Interviewer: The target is a phosphoesterase from unclassified Acidobacteriota.

Target sequence: MTSGTPRLVGVISDTHGKLDERIPALFQSVYRIIHAGDIGDEDLIWQLESIAPVIAVRGNNDSPKMCFPRERMVVLENKTFYIRHQFATIEKMTPAQKRIIEERMPEAVIFGHSHKAYVDEWRGTLLFNPGGAGPKRFNLPRTVGLLTLHEDHIEPHIINLEDSFQF

Starting antibody Fv, with VH and VL each numbered sequentially: VH: EVQLLESGGGLVQPGGSLRLSCAASGFTSILVAMMWVRQAPGKGLEWVSSIKDGGILIFYADTVKGRFTISRDNSKNTLYLQMNSLRAEDTAVYYCARTEPLTPSYFAYWGQGTLVTVSS VL: QSALTQPASVSGSPGQSITISCTGTSSDVLRRNLVSWYQQHPGKAPKLMIYDVSKRPSGVSNRFSGSKSGNTASLTISGLQAEDEADYYCSSLLRFTRYVFGTGTKVTVL

Backbone model:
Amino acid sequence: MTSGTPRLVGVISDTHGKLDERIPALFQSVYRIIHAGDIGDEDLIWQLESIAPVIAVRGNNDSPKMCFPRERMVVLENKTFYIRHQFATIEKMTPAQKRIIEERMPEAVIFGHSHKAYVDEWRGTLLFNPGGAGPKRFNLPRTVGLLTLHEDHIEPHIINLEDSFQF
Amino acid sequence: EVQLLESGGGLVQPGGSLRLSCAASGFTSILVAMMWVRQAPGKGLEWVSSIKDGGILIFYADTVKGRFTISRDNSKNTLYLQMNSLRAEDTAVYYCARTEPLTPSYFAYWGQGTLVTVSS
Amino acid sequence: QSALTQPASVSGSPGQSITISCTGTSSDVLRRNLVSWYQQHPGKAPKLMIYDVSKRPSGVSNRFSGSKSGNTASLTISGLQAEDEADYYCSSLLRFTRYVFGTGTKVTVL
């Protein structure tokens, strides 16, 4: 029996030790959470695990003693995700980063670091940065991501943590 | 029931400015996308601009970039289009449209449109 | 200069089936299966008929069906009726960043 019920993935990055109180409700229906790095405090992963299983990478500000790799390639609902904290927008991708996409052909690259939400596509690959969910940095909004995994595509969303509207 | 009501259309001279509004009623969410679509007399539909995810993601057609500004007041459930440096080719009926939550690839709800005429 | 090209017109007799094509100008335009179809009667706003290539929203007759093969999406209207006479537009979301509408097809019921 084939089910058409899409699965939701929560995407969070740059928490820097702070888990916003609204995140458990925003992620209550996700079946997986991706943390794209700069976690800050290991206890934050345990808090996220109480919502759904977490796939994490470490960021540039995380202790190398954290037991998370710098990059991961995972399959969720027959879609390949490449996860690495430091990646780039289309305009700033290095030749090495382009080669990762050309050679691995993931459905999505999930990254963080800039604290700036980003959604675009390069050569058939979704480029997705959920923004920063930790303490407010510069004048950037604090955000998380949601991905809906349909049978034949990924539907990306960015959620502003400071919005009061029901989703 | 979701309803969209556009307003602010009218006659304006080339080089002038006009601000369109779209009042949304019924169920609302920050997870909907909203857009402006225009249709010149006797012509097809042309996407103008979209705003997603409560205002975090904003996109424009090349033909209006730099002249038009889309915005949304989430507390009032209202979408705006500020149109500056208007040209005769901007003459059209302007429709407001909206998706369902978490389904941003298509627009299930449309307003009835507001006419903008740019003429001397 | 739309990235999605449709025939200017299609006609059929009551009770017949017709098909409207929507072809991307490059192989990437329809790749993500984010195709929707809209019906527009004169003087009215567009109405969503098909989304995600082949799915019907609630309230749309099962006489309307959609499909895609390669770089061409199709809308099929079976059991053609007089009220189906309207303009029809396909649409796609490109690069998650912009929407494009097809050139439009006028359907005439003979």

Designer: All structures and binding effects here are computed predictions, not measurements.

Interviewer: Would a variant with VL R32K and VL R95M lose grip on the target?

Designer: Yes, its predicted grip loosens greatly. In CDR-L1, R32 makes a salt bridge with target E121 and hydrogen-bonds to the G124 backbone; lysine only rests against target H153. In CDR-L3, methionine cannot keep R95's bridge to target D120. VL R31 also loses E121, so weaker charge pairing is a plausible cause.

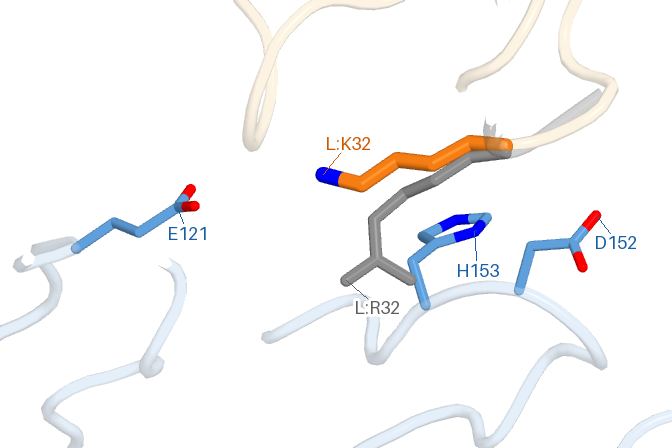
VL R32K near target E121, D152 and H153, with the old binder laid onto the new pose, the old side chain gray, the new orange and target residues blue. Dashes in these pictures mark polar contacts in a single prediction; the text counts only contacts that most of the models share.

Interviewer: Are VH G54I and VL R32F together expected to enhance or reduce affinity?

Designer: They are expected to reduce it sharply, and the variant has no reliable placement. G54, in CDR-H2, only grazes target D163. Isoleucine may crowd that loop, while phenylalanine cannot supply R32's charge.

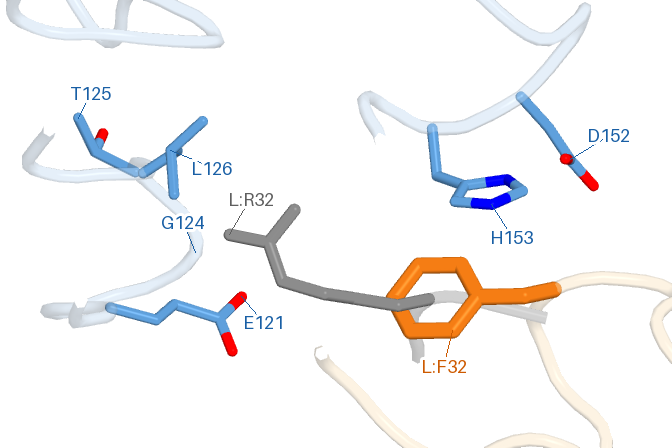
VL R32F with target E121, G124, D152 and H153.

Interviewer: With VH D53N and VH P104R, is binding tighter or looser?

Designer: Far looser, by prediction, again without a dependable pose. D53 hydrogen-bonds to target H157 and the I158 backbone, and P104, in CDR-H3, lies against target E155 and H157. Neutralizing the aspartate or replacing the compact proline could disrupt the fit along this strand.

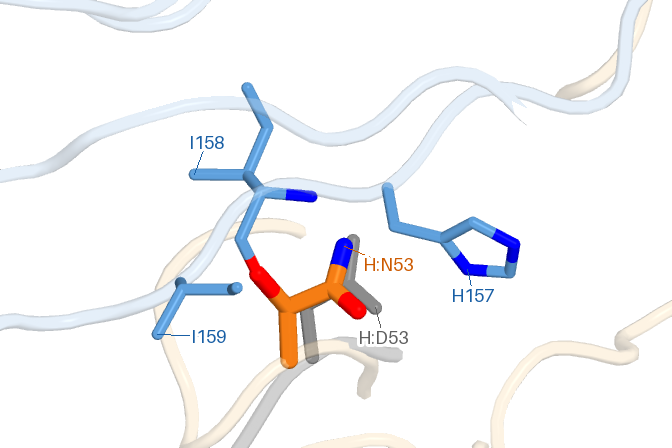
VH D53N with target H157, I158 and I159.

Interviewer: What does VL N33R do to complex formation?

Designer: It is predicted to disfavor it. Asparagine hydrogen-bonds to target D152, whereas arginine reaches for target E121. VL R31 loses its own bridge there, and VH D53 and T103 lose hydrogen bonds to target H157 and E155. Another arginine apparently competes for an acid already served.

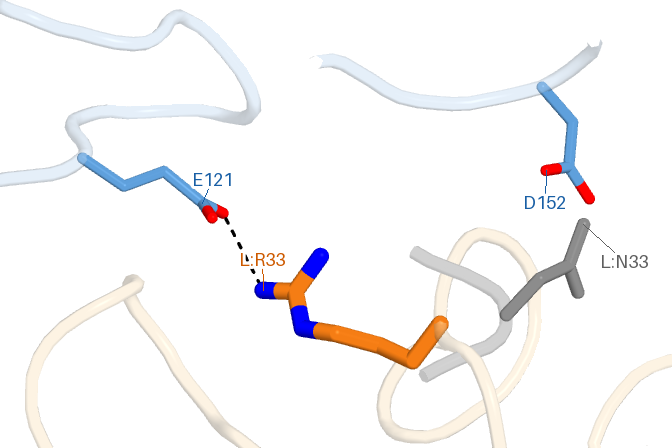
VL N33R with target E121 and D152.

Interviewer: What's the binding verdict on VL F96Y?

Designer: Favorable: predicted binding is stronger, and this becomes the running best. The ring gives up target V119 but stays against E121, L126 and P156, while VL N33 gains a backbone hydrogen bond to target D152. Tyrosine's hydroxyl may suit this partly polar site.

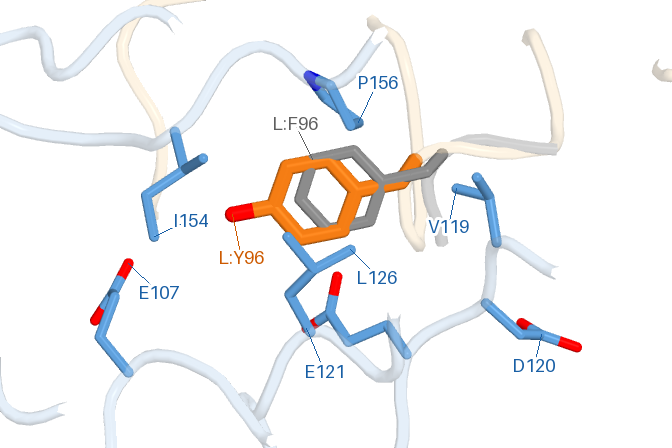
VL F96Y with target V119, E121, L126 and P156.

Interviewer: Where do VH L57F and VL R95H land relative to the running best?

Designer: Far below it in the predictions. Phenylalanine keeps leucine's contacts with target V119 and I158 and adds A117 and Y118, but neighboring VH I56 loses target P141. Histidine drops the bridge to target D120 and hardly reaches the surface. Broader contact at one position doesn't guarantee a better design.

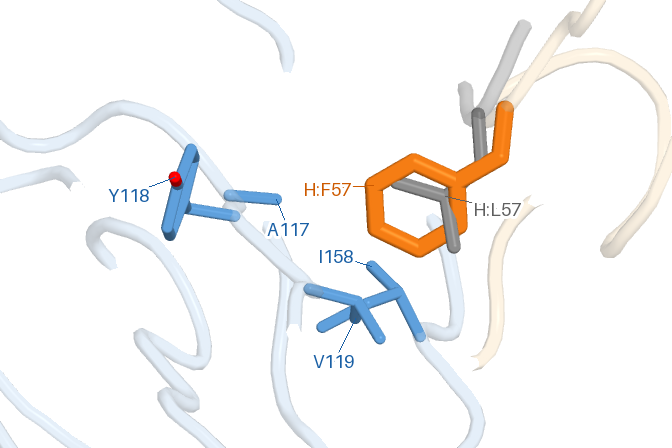
VH L57F with target A117, Y118, V119 and I158.

Interviewer: Would VH F59K with VL R95K loosen the grip?

Designer: Yes, the modelled grip loosens. F59, in CDR-H2, just brushes target V119. Its replacement forms a salt bridge with target D120, while VL K95 loses that bridge. VL T97 leaves D120 too, and VL N33 loses its backbone bond, so relocating the charge pair seems poor compensation.

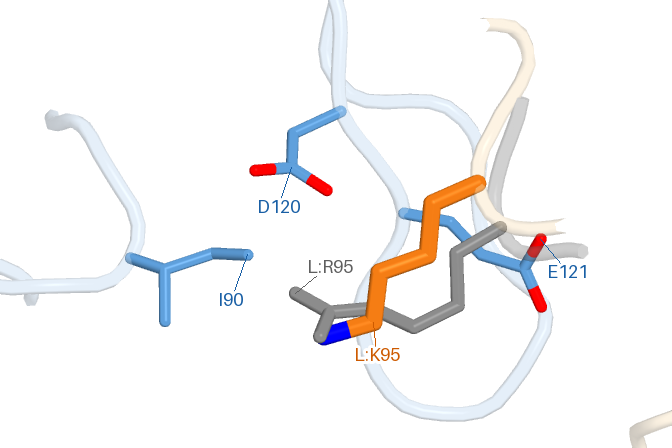
VL R95K with target I90, D120 and E121.

Interviewer: Should VH L102N with VL R95G enhance or reduce affinity?

Designer: The pair is expected to enhance it, and both changes join the running best. In CDR-H3, leucine's packing against target H157 gives way to a light touch on E155 and H157. Glycine sacrifices the bridge to target D120 but hydrogen-bonds through its backbone to E121. Perhaps the loop settles closer, though neither change can be credited alone.

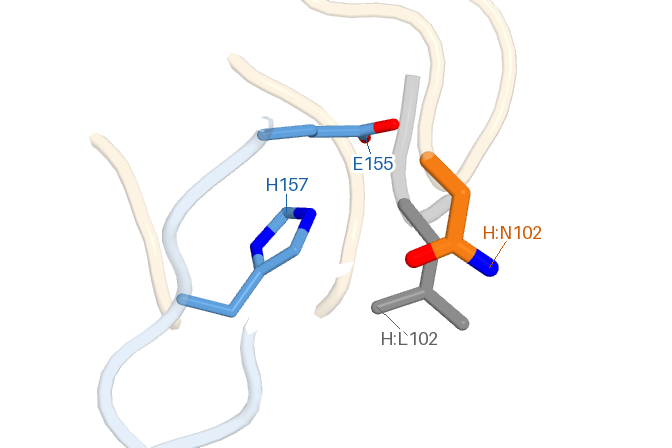
VH L102N with target E155 and H157.

Interviewer: Does VH I56V with VH P104R bind more tightly or more loosely?

Designer: More loosely, the prediction says. Isoleucine spans target P141, I158 and N160; the shorter valine keeps only I158. Arginine lies against target E155, as proline does, without forming a salt bridge. VH K52 gains hydrogen bonds to target P156 and H157, but the lost coverage may matter more.

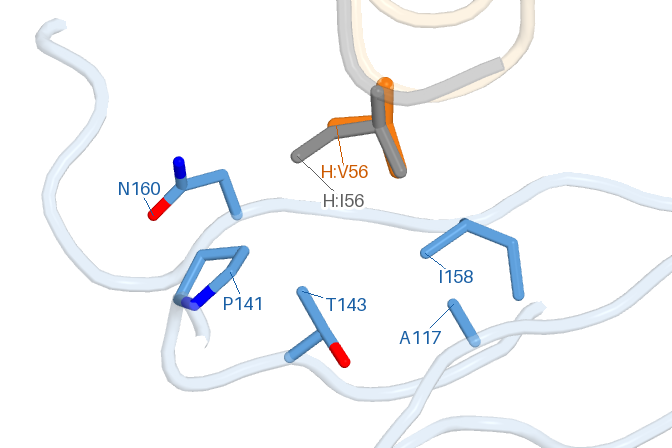
VH I56V with target P141, I158 and N160.

Interviewer: How do VH L57T and VL R31D affect complex formation?

Designer: It is predicted to be strongly disfavored, with no trustworthy pose. Threonine offers less hydrophobic surface for target V119 and I158, and aspartate puts a negative charge where arginine pairs with target E121. Either could be responsible.

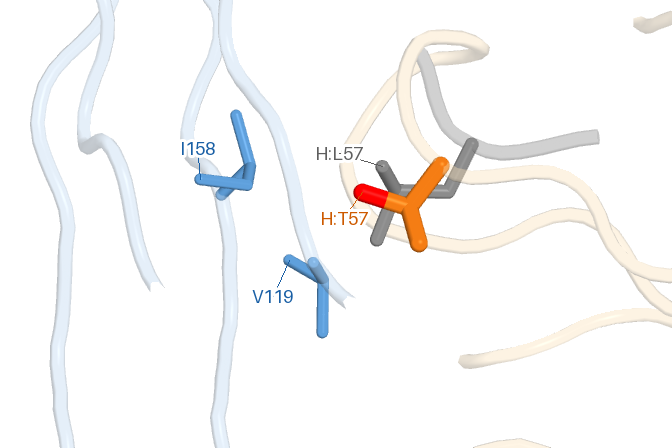
VH L57T with target V119 and I158.

Interviewer: And the verdict on VL G95R with VL Y96Q?

Designer: Unfavorable: weaker predicted binding. Arginine restores the bridge to target D120 in place of glycine's backbone bond to E121. Glutamine hydrogen-bonds to the target's I154 backbone but abandons L126 and P156. The new polar contacts apparently can't replace what the ring and glycine provide.

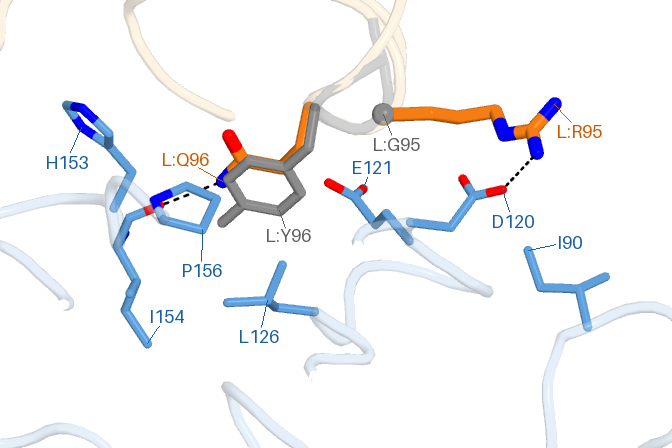
VL Y96Q and G95R with target D120, E121, L126, I154 and P156.

Interviewer: Where does VH L31G with VL G95T land?

Designer: About on par in the predictions, so the running best stands. In CDR-H1, glycine loses leucine's contact with target F167. Threonine sits against target E121, and VL Y96 takes over the backbone bond to it while leaving target P156. Neither original residue seems essential, though the changes could offset each other.

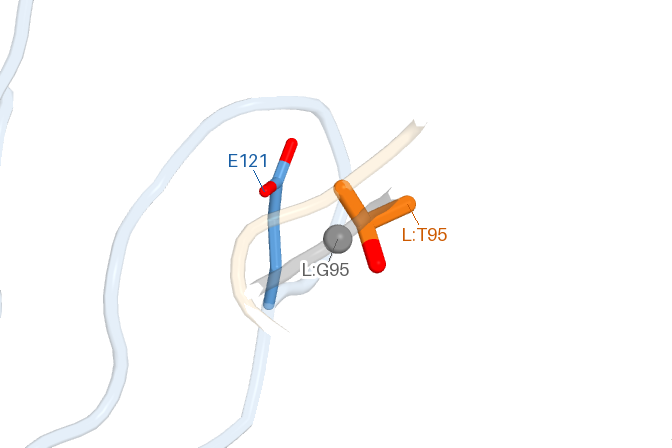
VL G95T with target E121.

Interviewer: Would VH D53W with VH N102T lose grip?

Designer: Yes, a large loss is predicted, and the pose is uncertain. N102 only skims target E155 and H157, whereas D53 bonds to H157 and I158. Bulky tryptophan is unlikely to reproduce those bonds, making it my suspect, though threonine's part isn't isolated.

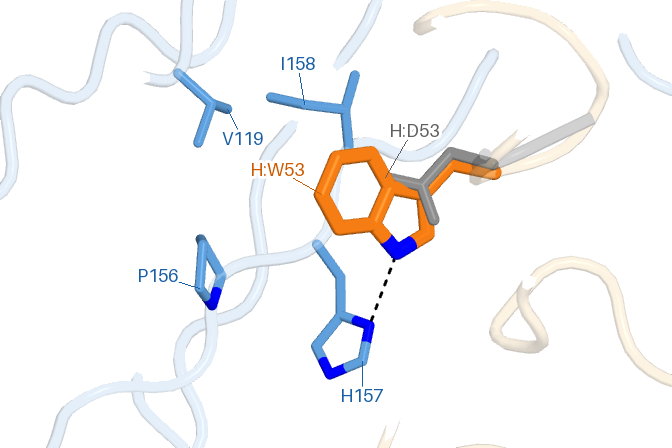
VH D53W with target P156, H157 and I158.

Interviewer: Are VH K52R and VH P104N expected to raise or lower affinity?

Designer: To raise it, and both enter the running best. Position 52, in CDR-H2, stays at the fringe of target P156, now grazing V119 too. Proline merely rests on target E155, while asparagine hydrogen-bonds to it through its backbone and also bonds to the P156 backbone. Unlike proline, it can donate hydrogen bonds, which may help, though arginine may contribute as well.

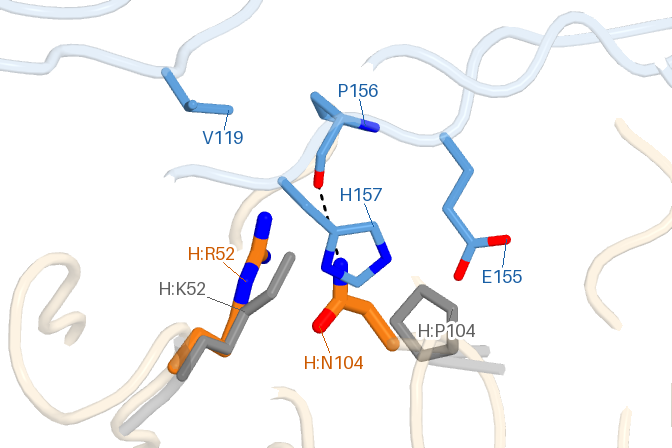
VH P104N and K52R with target V119, E155, P156 and H157.

Interviewer: Is binding tighter or looser with VH F59T?

Designer: Much looser, as modelled. Phenylalanine's faint contact with target V119 disappears, and VL T97 picks up V119. That doesn't explain so large a drop; the ring may support the binder's own loops.

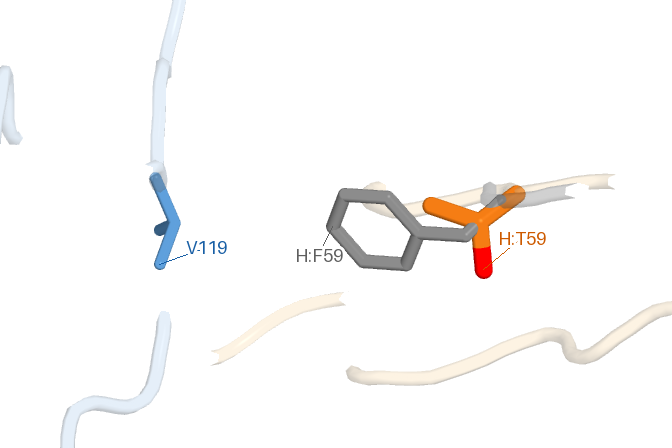
VH F59T with target V119.

Interviewer: What do VH L31T and VH I56L do to complex formation?

Designer: They are predicted to leave it about unchanged, so neither is kept. Threonine exchanges glancing contacts along target H157 to I159 for contact with F167. Leucine retains target P141, I158 and N160 and adds T143 and I159, with no evident net benefit.

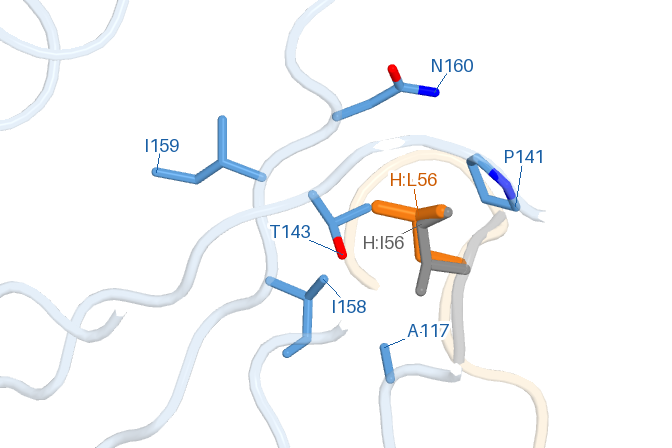
VH I56L with target P141, T143, I158, I159 and N160.

Interviewer: Which design comes out best overall?

Designer: The one carrying VH K52R, L102N and P104N with VL R95G and F96Y. It is predicted to bind far better than the start, with a confidently modelled interface.

Its sequence: VH: EVQLLESGGGLVQPGGSLRLSCAASGFTSILVAMMWVRQAPGKGLEWVSSIRDGGILIFYADTVKGRFTISRDNSKNTLYLQMNSLRAEDTAVYYCARTEPNTNSYFAYWGQGTLVTVSS VL: QSALTQPASVSGSPGQSITISCTGTSSDVLRRNLVSWYQQHPGKAPKLMIYDVSKRPSGVSNRFSGSKSGNTASLTISGLQAEDEADYYCSSLLGYTRYVFGTGTKVTVL

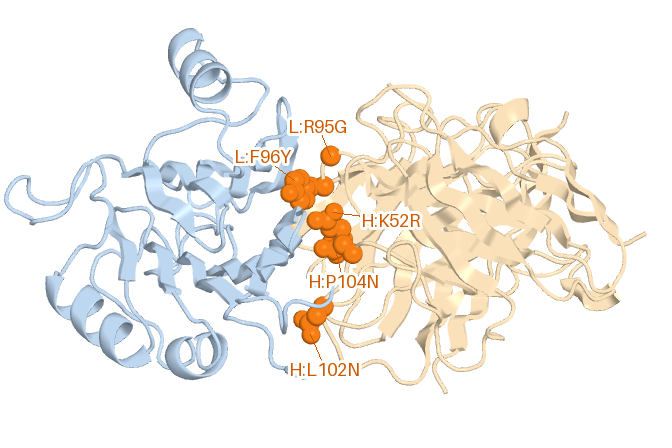
The whole final complex, with the target pale blue, the binder pale orange and side chains that differ from the start as orange spheres.

Interviewer: What does this target want from a binder?

Designer: The predictions favor hydrogen bonding along the target strand from E155 to I158, supplied by VH D53 and the small polar CDR-H3 residues N102, T103 and N104. Around it they favor hydrophobic cover: isoleucine or leucine at VH 56 over target P141 and I158, VH L57 over V119 and I158, and VH I30 against F165. Tyrosine suits VL 96, where its ring meets target L126 and P156 and, in the final design, it also bonds to the I154 backbone.

They also favor VL R31 and R32 pairing with target E121, VL N33 bonding to D152, and a small residue at VL 95. A salt bridge to target D120 appears dispensable, and VH 31 seems tolerant.

The clearest things to avoid are arginine at VL 33 and threonine in place of VH F59, each predicted to hurt on its own. Replacing VH D53, VH L57 or either CDR-L1 arginine, shortening VH I56, removing the ring at VL 96 or putting arginine at VH 104 also looks risky, though that evidence comes from paired changes.